# Mutating a nanobody against a Pelagibacter thioredoxin-like protein

The starting design was a 118-residue nanobody modelled against a thioredoxin-like fold domain-containing protein from unclassified Candidatus Pelagibacter. Its CDR2 and framework lay along a target helix, while CDR1 and CDR3 met a nearby tyrosine.

Target sequence: MTKKNEMMRIIYNTLLIFFLSLSAQAQDFSNLSFGNSSAKVKLKIYSSLTCPYCAEFHMKTLPKLLDSYVTKNMMYIEIMDFPLDYAALNAAKIQKCLSIERQEEYLNNIYSNQSKWSNAKTLEQINENLKNIFLEYNPNNSKFEECLKNKEIENRVLQDRIDAQKKYKIDSTPSVVINEKKYSGSLKFDDLRVAINKLL

Starting nanobody: EVQLQESGGGLVQAGGSLRLSCAASGSIFSISAAGWYRQAPGKQREVVAVIFTSDKTDYVDSVKGRFTISRDNAKNTVYLQMNSLKPEDTAVYYCNVLSLSRGDGEEWGKGTLVTVSS

Here is the predicted structure of the unmutated complex.
Amino acid sequence: MTKKNEMMRIIYNTLLIFFLSLSAQAQDFSNLSFGNSSAKVKLKIYSSLTCPYCAEFHMKTLPKLLDSYVTKNMMYIEIMDFPLDYAALNAAKIQKCLSIERQEEYLNNIYSNQSKWSNAKTLEQINENLKNIFLEYNPNNSKFEECLKNKEIENRVLQDRIDAQKKYKIDSTPSVVINEKKYSGSLKFDDLRVAINKLL
Amino acid sequence: EVQLQESGGGLVQAGGSLRLSCAASGSIFSISAAGWYRQAPGKQREVVAVIFTSDKTDYVDSVKGRFTISRDNAKNTVYLQMNSLKPEDTAVYYCNVLSLSRGDGEEWGKGTLVTVSS
């Protein structure tokens, strides 16, 4: 009886350690999203954080889409990565280390201050500017460095770009995909509204 | 500036195999994700295969199971093994690094021509 109970505790503890070890390696780097994923119209917005047209779309067009469709449960929006350079890659990587509640605020800051942080002469200075922004949302210097060097985060960000190239042949930013079909019209809100309303 | 050179193209019958090589100056493939792209006459250039610095790979659906991307960090070379070739694989093949260039209409190199005859 005593040896049998000790074996059961050893097996149970071994399974617990194995399970916790597997859990510890799983990280969820989900994209920022808005609305309910069951909505009839689903948008993917492919962006580079150094792209000026992406900043304009995010600051001017996205709020209108949110107000017109997402607040009414008609649309789901996913913000996808398509980095065009190392600065954009790094800005996207450190976003993934923020809590989901902070990611929208970070993204608004990144786009509204795009010319300030991305206009430096070296990647080292750009990374210092990005660190200063990151610390507003997570005051942890070692976390910034950990995220910046994380190969799994880098693969996750680059996977969005690869998927866009494979599935939709996207080659520029910003690009919009509506219900799995690349949108080829003007990205002005009024033109998007016409296309979206046909799908509702 | 990193220099990339593609080689290994040629004429092959359908069902045949080719191995493409992309050699680089410096250690770029140990520190950058790399990819093979192809452009058939009159078509848009498309991604074919990618290899990440973690050695994770990805492929366009039309080549899955037939093509294998790999790298040799000691030689700073990325390879594309192309098996069971089909006429629709006929294209000029290019290698590049995924995250180092702004895509502002940059000139691609000459690439290496693969022709698959029926």

Numbering runs sequentially along each chain, without an antibody scheme. The nanobody's Y37, V47, V50 and F52 packed along the target's N155 to K166, with hydrogen bonds from nanobody S54, K56 and D58 alongside. Its S32 and L100 met target Y86. All structures and outcomes here were computed rather than measured.

Every mutation was in the nanobody, and each variant was built from and compared with the best design so far, called the template.

1. The first variant combined F52K, Y59T and S99F. F52 had rested on target N155 and L158, the Y59 backbone had hydrogen-bonded to target K166, and S99 had grazed the patch around target Y86. The predicted interaction was greatly weakened, and no reliable pose emerged. Placing a charge against a leucine may have been costly, but the mutations were not separated.

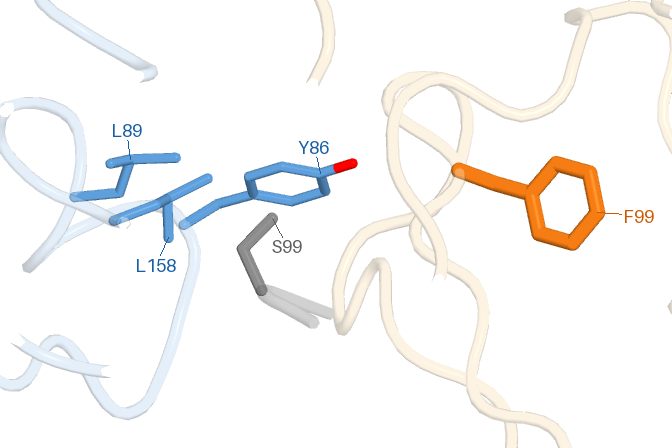
S99F laid onto the template's pose, with the old side chain gray, the new one orange and target Y86, L89 and L158 blue. Each close-up shows one of several predicted models, with close polar atoms joined by dashes; the text follows the consensus of the predictions, so the two can differ.

2. Next came F52Y, D58W and L100D. F52 had lain against the helix and L100 against target Y86, while D58 had hydrogen-bonded to target Q159 and formed a salt bridge with K166. The changes badly hurt predicted binding. Without a dependable pose, losing that salt bridge was only one possible cause.

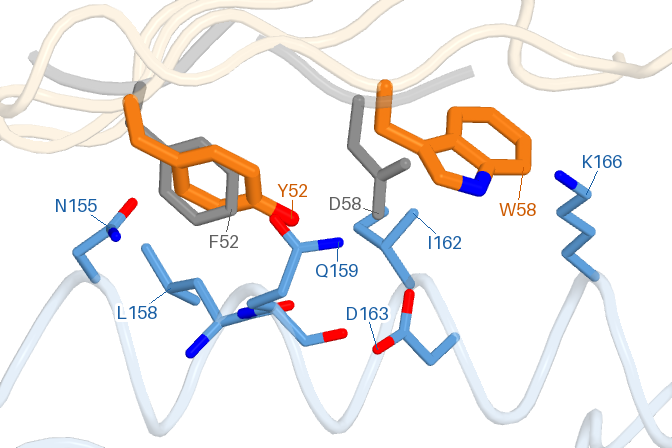
F52Y and D58W beside target N155, L158, Q159, I162, D163 and K166.

3. I31V, S54D and L100P changed two residues touching target Y86, I31 only faintly, and a serine hydrogen-bonded to target N155. Predicted affinity declined steeply. The pose was uncertain, though proline could have constrained CDR3, or the added charge could have been unwelcome.

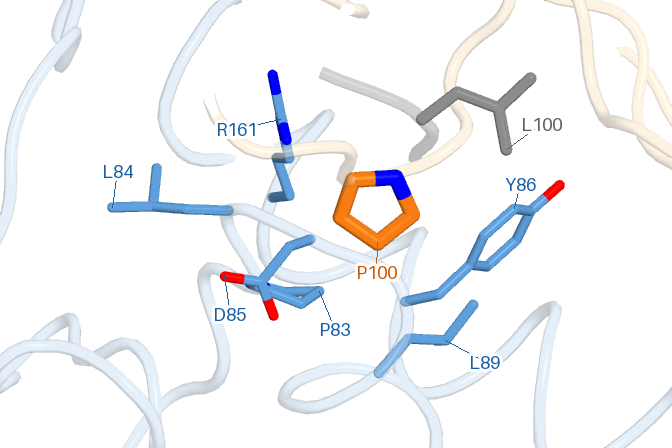
L100P laid onto the template's pose, near target D85, Y86, L89 and R161.

4. D58L, L100S and R102Y replaced the aspartate paired with target K166, the leucine on target Y86 and an arginine with no lasting partner. Modelled engagement was sharply reduced, leaving no trustworthy pose. Leucine cannot make aspartate's polar bonds, which may have contributed.

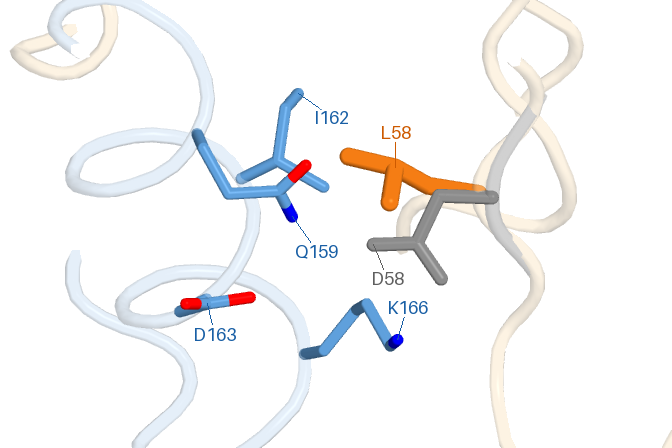
D58L laid onto the template's pose, beside target Q159, I162, D163 and K166.

5. V50L lengthened a side chain that sat against target I162. The prediction placed it far below the template. No convincing pose remained, suggesting that this spot had little room for an extra carbon or different branching.

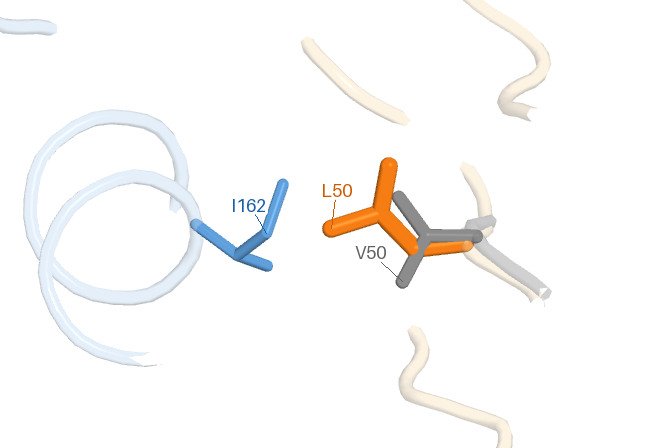
V50L laid onto the template's pose, next to target I162.

6. F52L removed the aromatic ring lying on target N155 and L158. With it applied, binding was expected to be reduced. Leucine kept both partners and reached target I162, as did nanobody D58, while R102 gained a hydrogen bond to the target's S118 backbone. These contacts did not explain the decline.

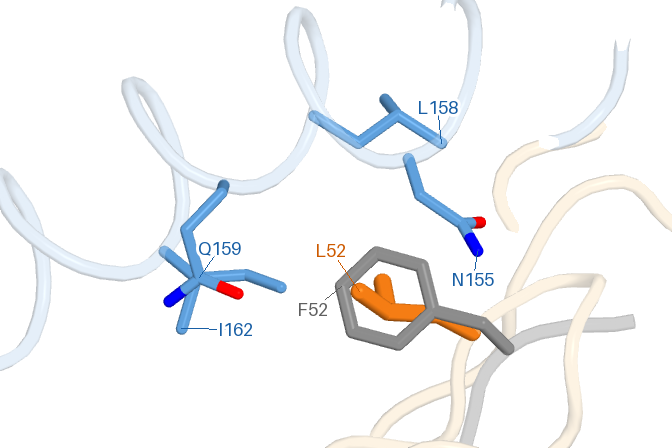
F52L among target N155, L158, Q159 and I162.

7. I31L, S32V and L100S all concerned target Y86, which I31 had brushed, S32 had hydrogen-bonded to and L100 had leaned on. The predicted interaction was strengthened, and this became the template. V32 now packed against Y86, S100 only skimmed it and L31 had no steady partner. Nanobody A33, Q44 and V47 gained packing on target L158, K169 and I162, respectively. Valine may have taken over the nonpolar contact with the ring, though no mutation could be credited alone.

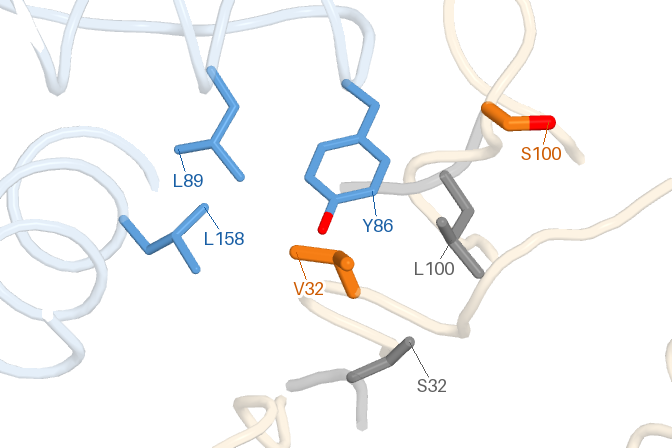
S32V and L100S around target Y86, L89 and L158.

8. D58W replaced the aspartate that bonded to target Q159 and K166 and rested on I162. The change severely hurt predicted binding. Tryptophan found no stable contact, the pose shifted, and nanobody Q44, V47 and F52 each lost a contact. The bulky ring apparently could not stand in for a compact charged group.

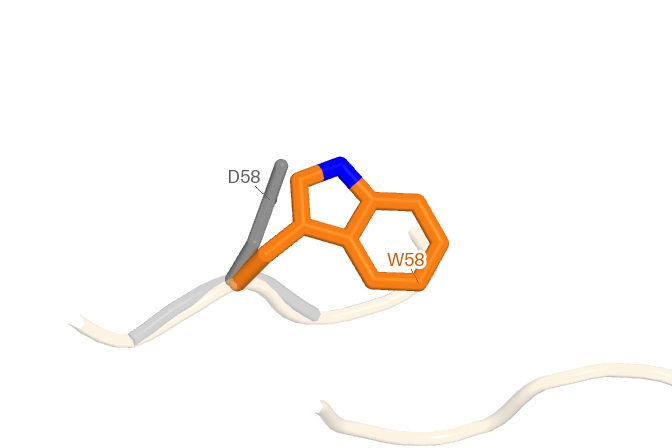
D58W, with the template laid onto the variant's pose.

9. F52L, T53S and D104G came together. F52 had covered target N155 and L158, T53 had hydrogen-bonded to target E154, and D104 had just reached target D85. Predicted affinity improved, and all three were carried forward. L52 added target I162, S53 bonded to both K151 and E154, and nanobody S100 settled against target Y86, although A33, V47 and N96 in the nanobody each lost a contact. G104 grazed target D85 and Y86. Since F52L alone had hurt an earlier template, the gain plausibly came from serine's extra bond or from removing an acid near D85.

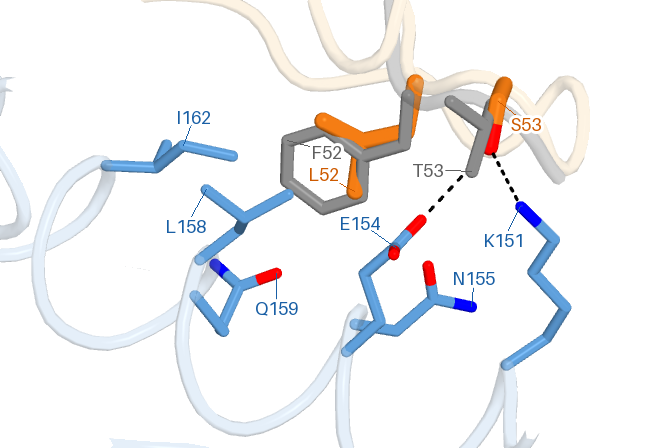
F52L and T53S with target K151, E154, N155, L158 and I162.

10. S53F swapped out the serine bonded to target K151 and E154. Computed engagement was greatly reduced. Phenylalanine lay against K151 but made neither hydrogen bond, suggesting that this charged pair suited a small hydroxyl group.

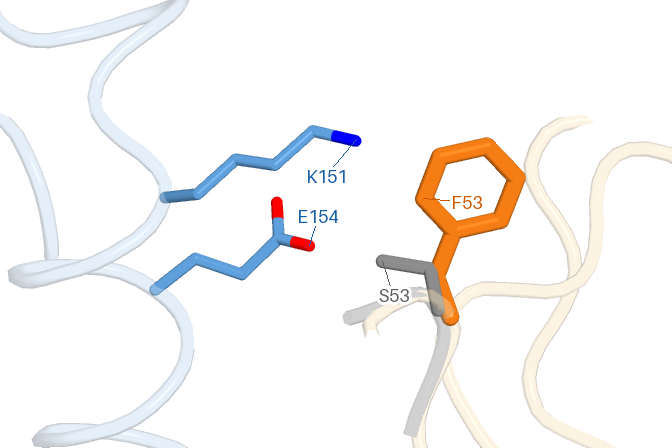
S53F beside target K151 and E154.

11. D58N neutralized the aspartate bonded to target Q159 and K166. The prediction put it below the template. Asparagine kept the Q159 bond and I162 packing but lost K166, and nanobody K56 let go of Q159. With shape nearly unchanged, the charge probably mattered, despite the target's acidic D163 nearby.

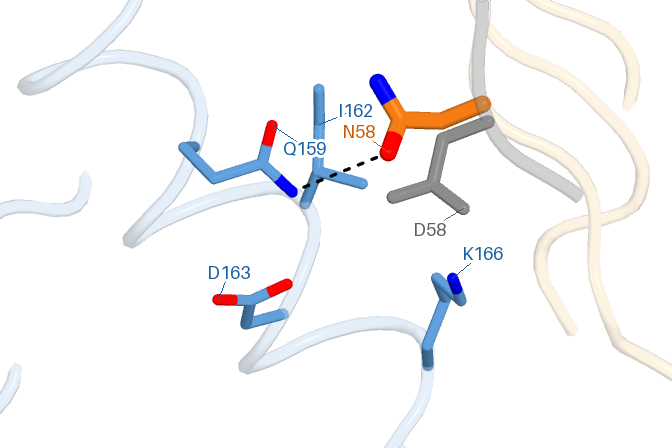
D58N facing target Q159, I162, D163 and K166.

12. S53Y, N96S and E106Q altered the serine bridging target K151 and E154, plus two neighbors of target R161: N96 had touched it lightly and E106 had formed a salt bridge. Binding was expected to be much reduced. No pose was reliable, but losing both serine's bonds and the charge pair was a plausible cause.

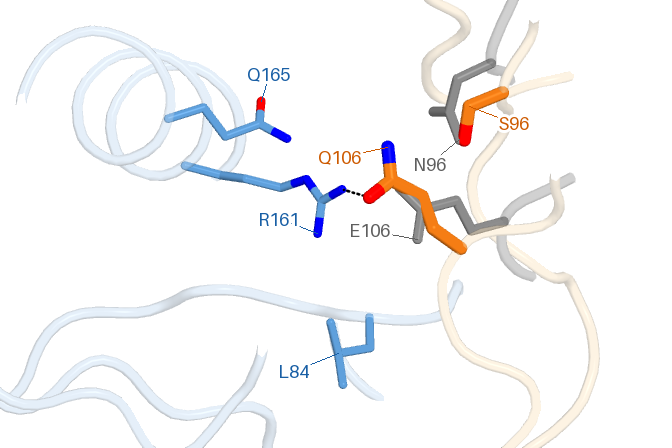
E106Q and N96S near target L84, R161 and Q165.

13. N96Y enlarged a residue that scarcely reached target R161. The modelled interaction was greatly weakened. Tyrosine only brushed target R161 and Q165, so the contacts offered no clear explanation.

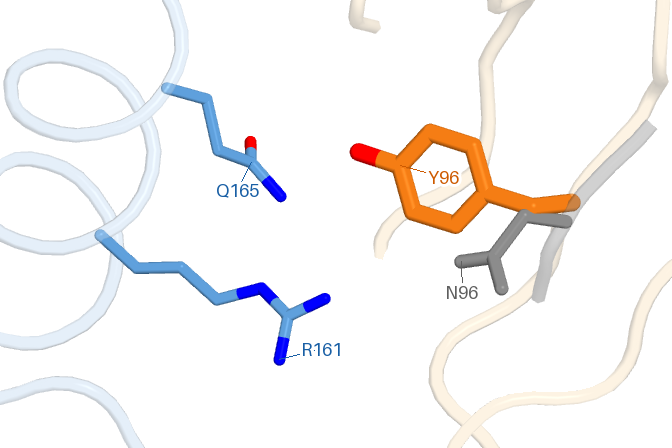
N96Y with target R161 and Q165.

14. V32L, K56R and D58T followed. V32 had packed on target Y86 and L89, K56 and D58 had shared target Q159, and D58 had paired with K166. The changes hurt predicted binding badly. L32 kept its partners, while R56 turned to target N155 and a salt bridge with E152. T58 held Q159 without the K166 salt bridge, and nanobody V47 lost target Q165. The new charge pair perhaps could not replace the old.

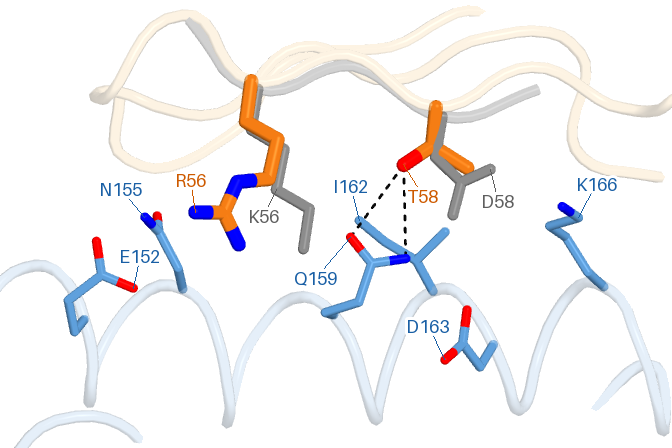
D58T and K56R along target E152, N155, Q159, I162 and K166.

15. R102D reversed the charge of a CDR3 residue that grazed target K121 and T122. Predicted affinity improved, making this the template. Aspartate packed against T122 and hydrogen-bonded to the target's L123 backbone. A short acid likely suited that backbone, and may also have eased repulsion from K121.

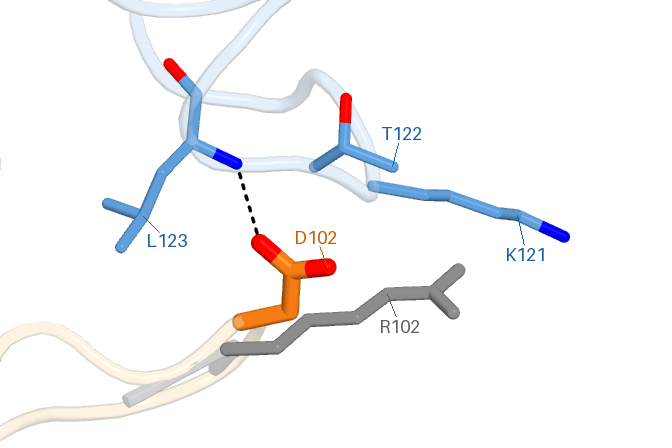
R102D beside target K121, T122 and L123.

16. L98Y, D102R and G105D all fell in CDR3. L98 had rested on target D85, D102 had held target T122 and L123, and G105 had skimmed target L84 to Y86. The prediction placed this variant far below the template. Y98 and R102 bonded to the target backbone at P83 and A120, respectively, but D105 sat near the like-charged D85. That repulsion and the loss of D102 may have outweighed the new contacts.

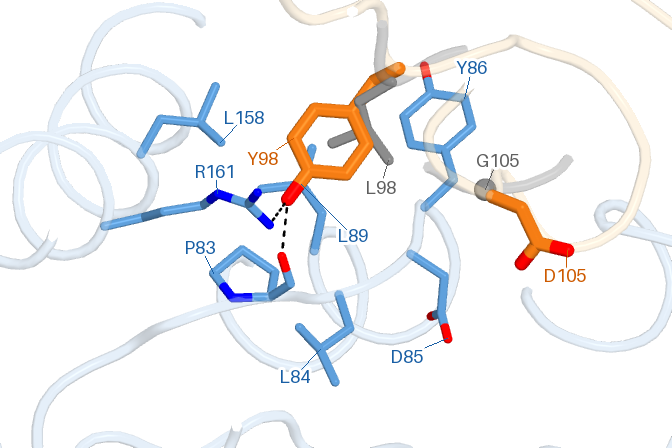
L98Y and G105D around target P83, L84, D85, Y86 and R161.

The best design was variant 15, carrying I31L, S32V, F52L, T53S, L100S, R102D and D104G. It was predicted to bind far better than the start, with a confidently modelled interface.

Final nanobody: EVQLQESGGGLVQAGGSLRLSCAASGSIFSLVAAGWYRQAPGKQREVVAVILSSDKTDYVDSVKGRFTISRDNAKNTVYLQMNSLKPEDTAVYYCNVLSSSDGGGEEWGKGTLVTVSS

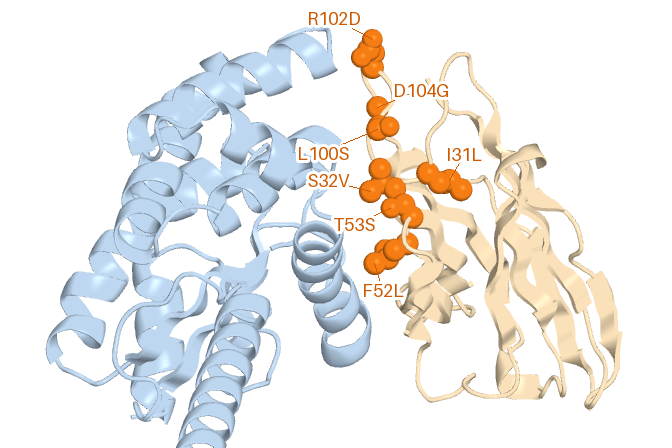
The whole final complex, with the target pale blue, the nanobody pale orange and side chains that differ from the start as orange spheres.

Along the target helix, the predictions favored compact nonpolar packing edged with polar bonds. Nanobody V50 and L52 covered target I162, with Y37 and V47 on target Q165, although L52 succeeded only alongside other mutations. The clearest preferences were valine at 50, a small hydroxyl at 53 for target K151 and E154, and aspartate at 58 for target Q159 and K166.

Elsewhere, they favored aspartate at 102 for target T122 and L123, and retained E106 opposite target R161. Nonpolar V32 and small S100 and G104 suited the patch at target D85 and Y86, on evidence from combined mutations only. The predictions argued against extra bulk at nanobody positions 50, 53, 58 and 96, against neutralizing D58 and, more tentatively, against an acid beside target D85.